Mutating a nanobody against a Micrococcales transferase

Target, a Micrococcales transferase or possibly one domain of it: MPQRRRGKVEFENERGELVRYLEHENGGGFVSPQAHVPADAVVARGAFVEAGAVMAPGSRLGVGSWLDSGAVLGVGAEVRGSVHVGPGVRVGDGARIGSRVKIGANAVIAAGVRIPDDERIDDGARVDQESFTTAA

Starting nanobody, numbered sequentially like the target: QVQLQESGGGLVQPGGSLRLSCAASGDIFRLALMGWYRQSPGKQRELVATIAFNNRTFHVYSVKGRFTISRENAKNAWYLQMNSLKPEDTGVYYCHAFSEDTGNSWGQGTQVTVSS

Structure prediction before any mutation:
Amino acid sequence: MPQRRRGKVEFENERGELVRYLEHENGGGFVSPQAHVPADAVVARGAFVEAGAVMAPGSRLGVGSWLDSGAVLGVGAEVRGSVHVGPGVRVGDGARIGSRVKIGANAVIAAGVRIPDDERIDDGARVDQESFTTAA
Amino acid sequence: QVQLQESGGGLVQPGGSLRLSCAASGDIFRLALMGWYRQSPGKQRELVATIAFNNRTFHVYSVKGRFTISRENAKNAWYLQMNSLKPEDTGVYYCHAFSEDTGNSWGQGTQVTVSS
């Protein structure tokens, strides 16, 4: 069956440049034509996936979140709302990123790590579960 | 719930300017999205501009170079500066906010009419 429509949206960004996105069917967010986002990945309303960014199968980008240039979400990784995933960041498979988190450029988040809401992760940081472990 | 109140609409000639204001009842620092939508006669409500929690701004192409969204956290408000207005900009303008905690919030709308 032919598709009834393709969602193409053109914006003027903060630098005054014309930028183009495709509206992602699963969630309604905006995906650069130069990003790699499979159909089953969720890009929620108001979220942006920039050029060169990659979302692996089953990954989710929450409302208003920003997956910046070249950033990668691993298989099943989940990013909540209002998150900035900085340029070149690597988020491991199954990691869970809380709301309003800021992840600096080129940081590496290990697989399965849970980052609490409101955390700030420095540029280049390497984050594992011990970074947020409560004393046992 | 965040309550929103628009102001600044009115009647203006083509080429004129208006500045819309959205006053919020609470701290806007926690909002994920803040924006402006418009509804032209006979059409569905459409996004005009949005400003994200991190001050990134996006304007639909049809208003490129003419409209500017901005915000003032200290005043719990955001704005739409509308320059070089055209008759096709006529419609009801709604401010919009989204928070994961409270969901969507909409103002009542303010009429903008661009006519000779």
């Amino acid at each position: 069956m032919p598709q009834r429509r393709r969602g193409k949206v053109e914006f003027e960004n903060e630098r005054g440049e014309l930028v183009r996105y495709l509206e992602h069917e699963n969630g309604g967010g905006f995906v650069s034509p130069q990003a790699h986002v499979p159909a089953d990945a969720v890009v929620a309303r108001g979220a942006f996936v920039e050029a060169g960014a990659v979302m692996a199968p089953g990954s989710r980008l929450g409302v208003g979140s920003w997956l910046d240039s070249g950033a990668v979400l691993g298989v099943g990784a989940e990013v909540r709302g209002s998150v900035h995933v900085g340029p070149g960041v690597r988020v491991g498979d199954g990691a869970r990123i809380g709301s309003r988190v800021k992840i600096g450029a080129n940081a590496v988040i290990a697989a399965g790590v849970r980052i609490p809401d409101d955390e700030r992760i420095d540029d280049g940081a390497r984050v594992d579960q011990e970074s947020f472990t409560t004393a046992a | 719930q965040v309550q929103l109140q628009e102001s600044g609409g009115g009647l203006v000639q083509p080429g004129g300017s208006l500045r819309l204001s959205c006053a919020a009842s609470g701290d806007i620092f926690r909002l994920a999205l803040m924006g402006w939508y418009r509804q032209s006669p006979g059409k569905q409500r459409e996004l005009v501009a949005t400003i994200a929690f991190n001050n990134r701004t996006f304007h639909v192409y049809s208003v490129k170079g003419r409209f500017t969204i901005s915000r003032e956290n200290a005043k719990n408000a955001w704005y739409l500066q509308m320059n070089s207005l055209k008759p096709e900009d006529t419609g009801v303008y709604y401010c919009h906010a989204f928070s994961e905690d409270t969901g969507n919030s909409w103002g009542q709308g303010t009429q903008v009419t661009v006519s000779s």

The site combines target strands carrying E10, F11 and E12 with loops presenting acidic E14 and E50, aromatic F48 and W66, small V63, G64, G81 and S82, and basic R45, R80 and R100. The nanobody, our first lead, meets it with all three CDRs and part of its framework. All structures and outcomes here are computed, and none has been checked by experiment.

1. Changing F to W at position 98 and E to M at position 100, both in CDR3, brings a predicted loss. In the lead, F98 rests against the target's R45 and V63, while E100 forms a salt bridge with target R80. The variant cannot be placed reliably, so extra bulk and lost charge are only possible explanations.

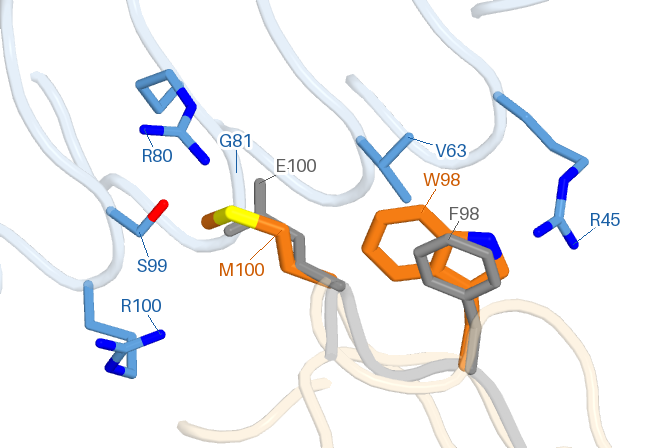
F to W at 98 and E to M at 100, overlaid on the earlier pose near target R45, V63 and R80, with old side chains gray, new ones orange and target residues blue. In every panel, a dashed line is a polar contact in that particular model; the text follows the consensus of the predictions, so the two can differ.

2. R to Q at position 56 in CDR2, with F to Y at position 98, is also a predicted loss. The lead's R56 lies on target W66 and pairs with E14 and E50, salt bridges that neutral glutamine cannot make. Again no dependable pose emerges, and either mutation could be responsible.

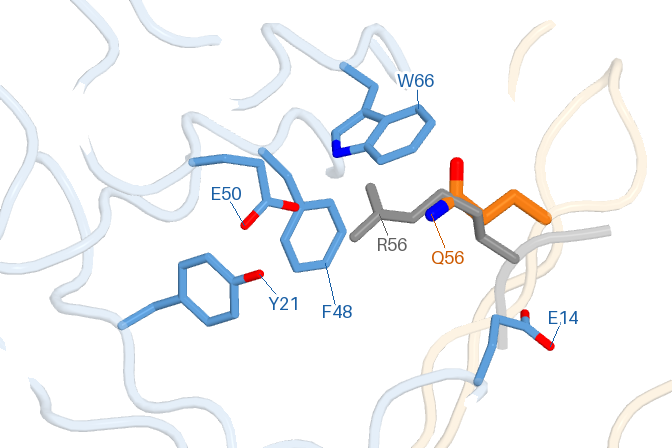
R to Q at 56, with target E14, E50 and W66.

3. With R to E at position 56 and F to M at position 98, the prediction is another loss. Glutamate would face the target's E14 and E50 with like charge, which plausibly hurts, though the pose is too uncertain to show it. The starting design remains the current lead.

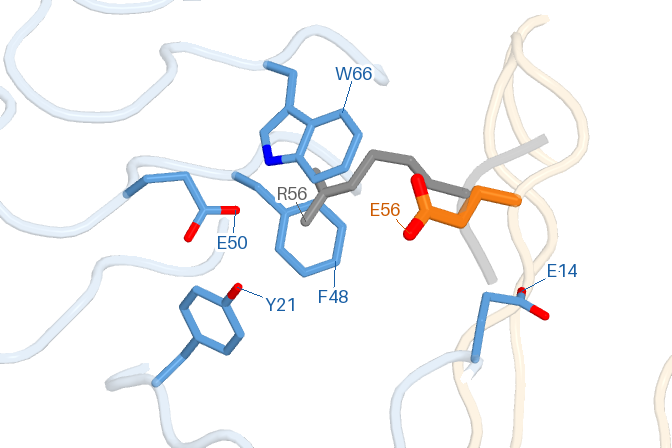
R to E at 56, with target E14, E50 and W66.

4. F to R at position 58 in CDR2, T to D at position 102 and N to Q at position 104 in CDR3 give a large predicted gain. R58 keeps phenylalanine's packing on target F11 and F48, adds salt bridges to E14 and E50, and hydrogen-bonds to Y21. Arginine's long stem and charged tip seem suited to this aromatic, acidic patch, although no mutation is tested alone. D102 makes no steady contact, and Q104 only grazes target R45. All three are carried forward.

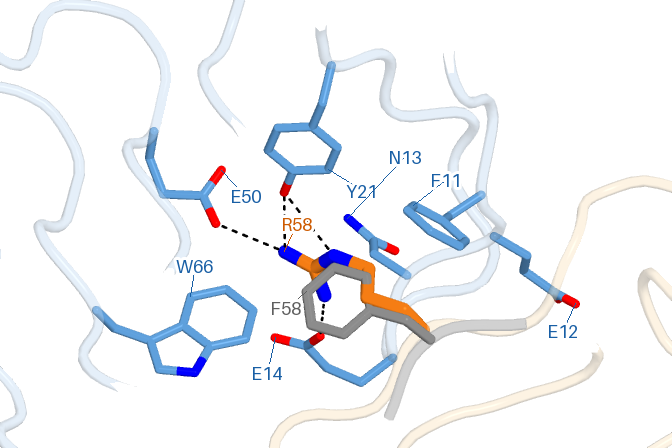
F to R at 58, with target F11, E14, Y21, E50 and W66.

5. A predicted gain follows from A to L at position 32 in CDR1 and A to N at position 52 in CDR2. Residue 32 moves from target V63 onto G81 and S82, its backbone hydrogen-bonding to S82. Residue 52 trades packing on target W66 for a hydrogen bond to the G64 backbone. Glycines leave the main chain accessible, which may favor these longer side chains. Both join the lead.

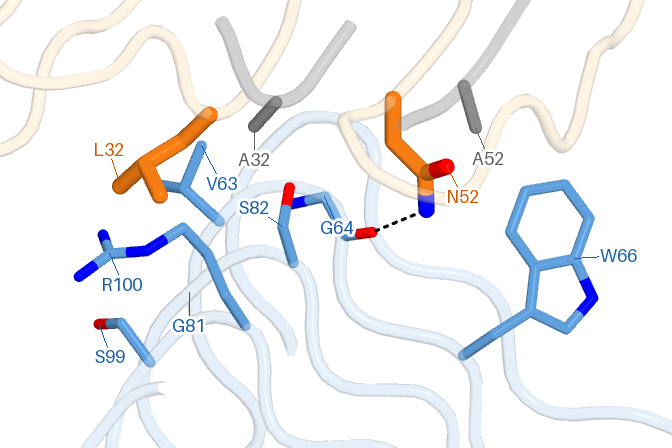
A to L at 32 and A to N at 52, with target G64, G81 and S82.

6. On its own, F to V at position 98 yields a predicted gain. Valine touches the same target residues, R45 and V63, while the nanobody's D102 now bridges to R45 and packs against V63. The smaller side chain probably lets CDR3 settle more closely. This becomes the current lead.

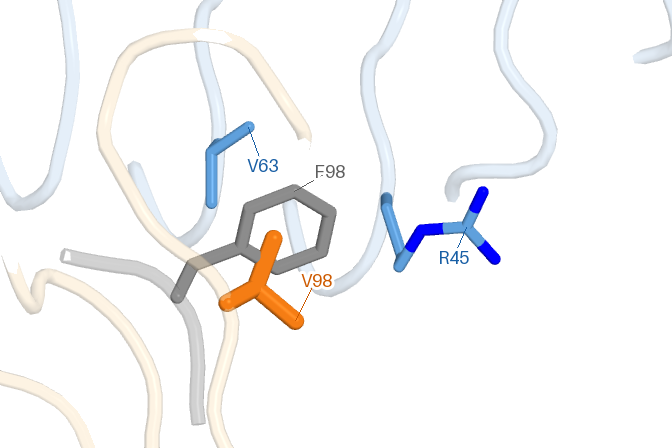
F to V at 98, with target R45 and V63.

7. In CDR2, F to I at position 53 and N to E at position 54 leave the prediction essentially unchanged. Residue 53 stays against target R100 but loses its backbone hydrogen bond to S82. Residue 54 gives up hydrogen bonds to target S82, V101 and R120 for a salt bridge with K102, close to the like-charged D118. The exchanges appear to cancel, and neither mutation is kept.

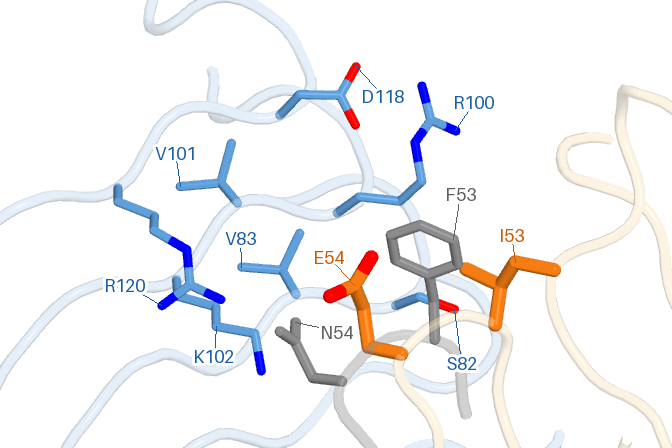
F to I at 53 and N to E at 54, with target S82, R100, K102 and D118.

8. T to A at position 57 in CDR2 is predicted to be neutral. Threonine merely brushes target E14 and W66, and alanine has no steady partner, so this side chain seems to contribute little. The lead stands.

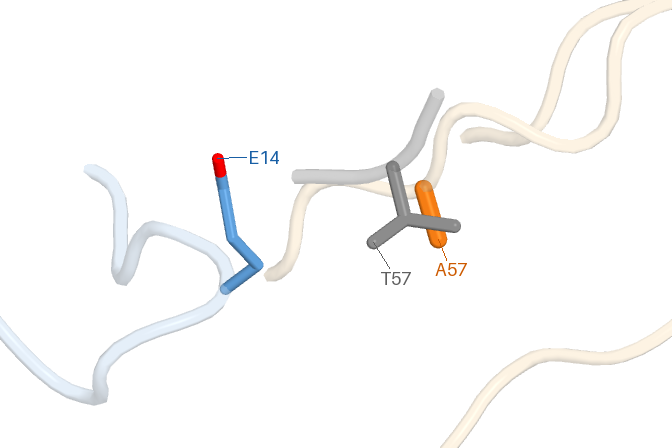
T to A at 57, with target E14.

9. L to Q at position 32, F to A at position 53 and R to F at position 58 make no clear predicted difference. Q32 adds a hydrogen bond to target S82, and A53 preserves phenylalanine's contacts with S82 and R100. F58 still packs on target F11 and F48 but lacks arginine's salt bridges and its bond to Y21. Either the other mutations compensate or those polar contacts matter less than they appear to. None is adopted.

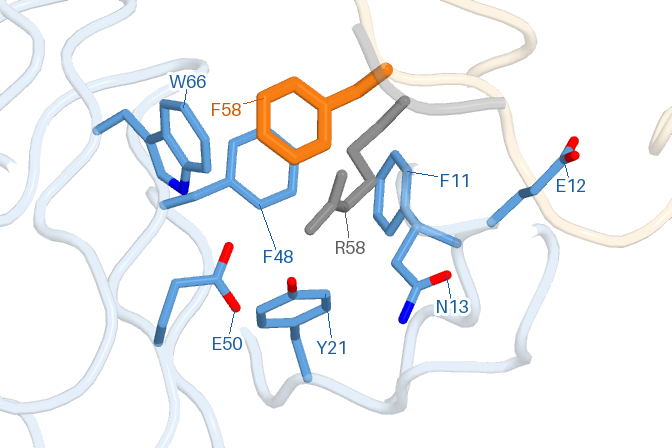
R to F at 58, with target F11, Y21, F48 and E50.

10. Combining N to H at position 52 with two CDR3 mutations, H to F at position 96 and S to A at position 99, produces a large predicted loss. H52 still bonds to the target's G64 backbone, but nanobody residues 53 and 54 lose their hydrogen bonds to S82, perhaps displaced by the ring. Residues 96 and 99 lose only glancing contacts with target R45 and V63, though they might also shape CDR3. The variant is dropped.

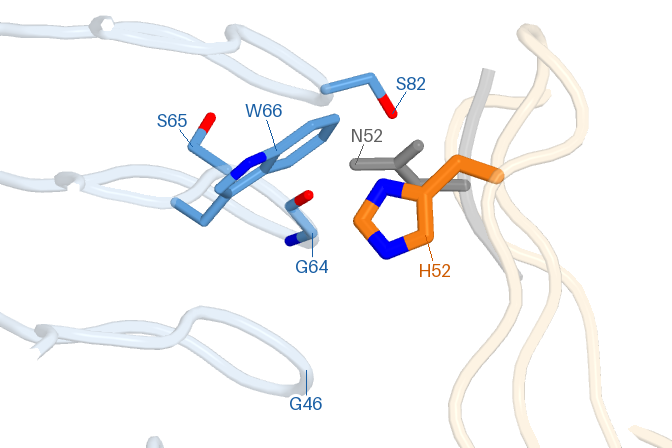
N to H at 52, with target G64, W66 and S82.

11. The prediction holds level for R to K at position 56. In the current lead, arginine packs on target W66 and H84 and pairs with D68. Lysine stays on W66 and pairs with E14 instead, while the nanobody's R58 loses that partner. Either long, positive side chain apparently serves here, and arginine stays.

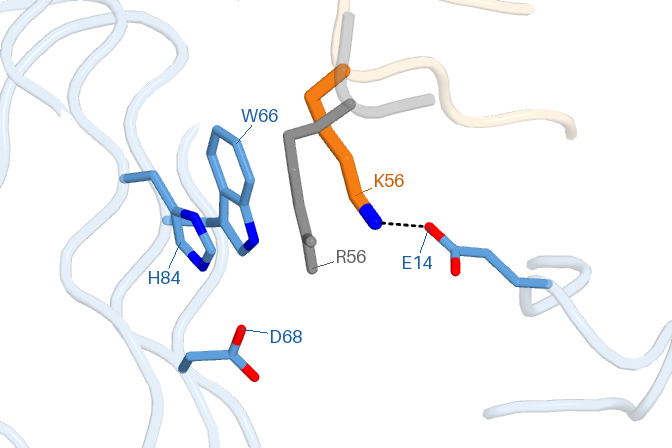
R to K at 56, with target E14, W66, D68 and H84.

12. D to I at position 102 brings neither a predicted gain nor a loss. Aspartate's salt bridge with target R45 and its packing on V63 disappear, and isoleucine finds no steady contact. The bridge therefore looks dispensable, although the lead retains D102.

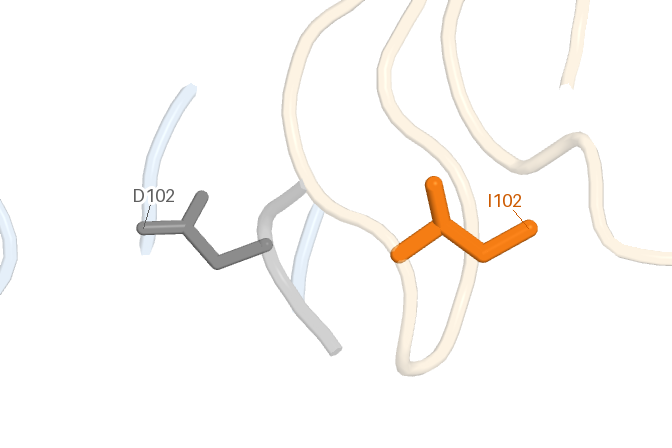
D to I at 102, with the old nanobody overlaid on the new pose and no target residue near enough to draw.

13. E to Y at position 100 and Q to Y at position 104 cause a large predicted loss. Y100 reaches the target's S99 and R100 but forfeits the salt bridge with R80. Y104 comes away from target R45, as does the nanobody's D102. Since the D102 bridge could be spared earlier, losing the R80 pairing is a likelier cause, but the two tyrosines cannot be judged separately. Both are discarded.

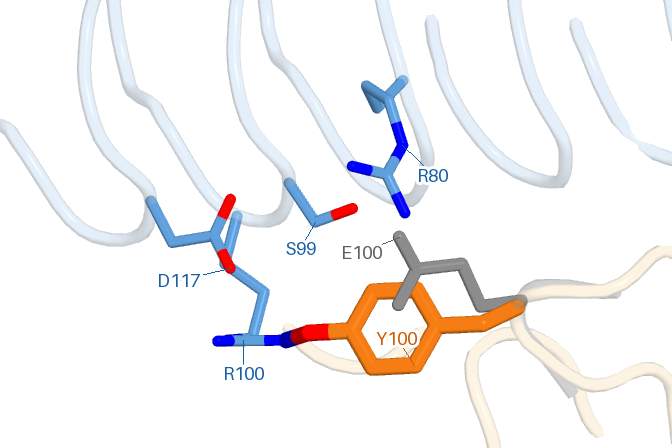
E to Y at 100, with target R80, S99 and R100.

14. L to M at position 32 with F to A at position 53 delivers a predicted gain. Methionine keeps the contact with target G81 and the backbone bond to S82, and packs on V63 and S99 in place of S82 and R100. Alanine retains phenylalanine's contacts, while the neighboring N52 and N54 gain contacts with target G64, S82 and R100. A flexible chain at 32 and less bulk at 53 may together improve the fit. Both enter the lead.

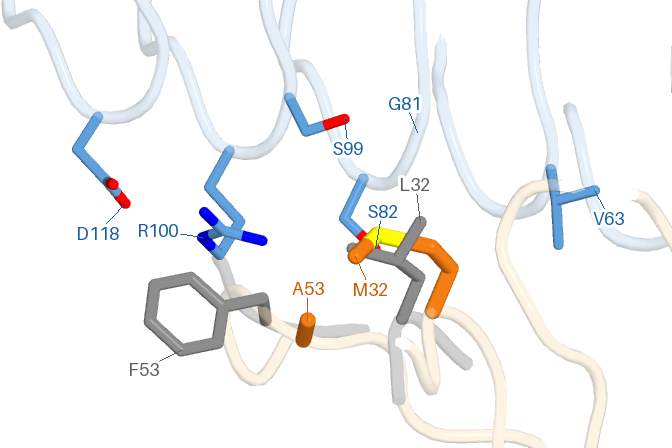
L to M at 32 and F to A at 53, with target V63, G81, S82, S99 and R100.

15. For L to P at position 33 in CDR1 and D to E at position 102, the result is a predicted loss. Proline adds target V63 and G64 to leucine's contact with G46, but the adjacent M32 loses its hold on V63, G81 and S82. E102 packs on target V63 without bridging to R45. Given that isoleucine is tolerated at 102, proline's constraint on the CDR1 backbone is the stronger suspect. The lead is unchanged.

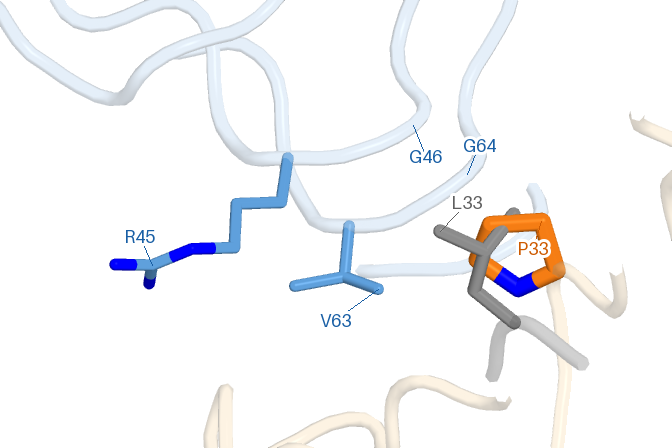
L to P at 33, with target G46, V63 and G64.

The best design is variant 14, a large predicted gain over the start, with a confidently modelled interface: QVQLQESGGGLVQPGGSLRLSCAASGDIFRLMLMGWYRQSPGKQRELVATINANNRTRHVYSVKGRFTISRENAKNAWYLQMNSLKPEDTGVYYCHAVSEDDGQSWGQGTQVTVSS

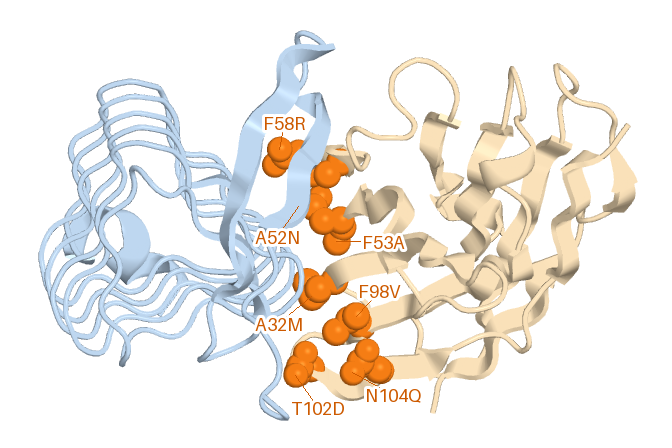
The final complex, with the target pale blue, the nanobody pale orange and side chains that differ from the start as orange spheres.

The predictions favor a binder that pairs its backbone at 59 and 61 with the target's E12 and E10, and covers F11 with L47, V60 and Y61, though these positions were never varied. The target's aromatic, acidic patch suits arginine or lysine at 56 and arginine at 58, where phenylalanine may also serve. Around target V63, G64, G81 and S82, the preferred combination is flexible methionine at 32, asparagine at 52 and 54, and alanine at 53. In CDR3, a small hydrophobic valine is favored at 98 against target R45 and V63, with glutamate at 100 facing R80. Positions 57 and 102 look tolerant.

The main things to avoid, judging from variants with several mutations each, are removing the positive charge at 56 or the negative charge at 100, and placing proline at 33, histidine at 52, large side chains at 98 or tyrosine at 104.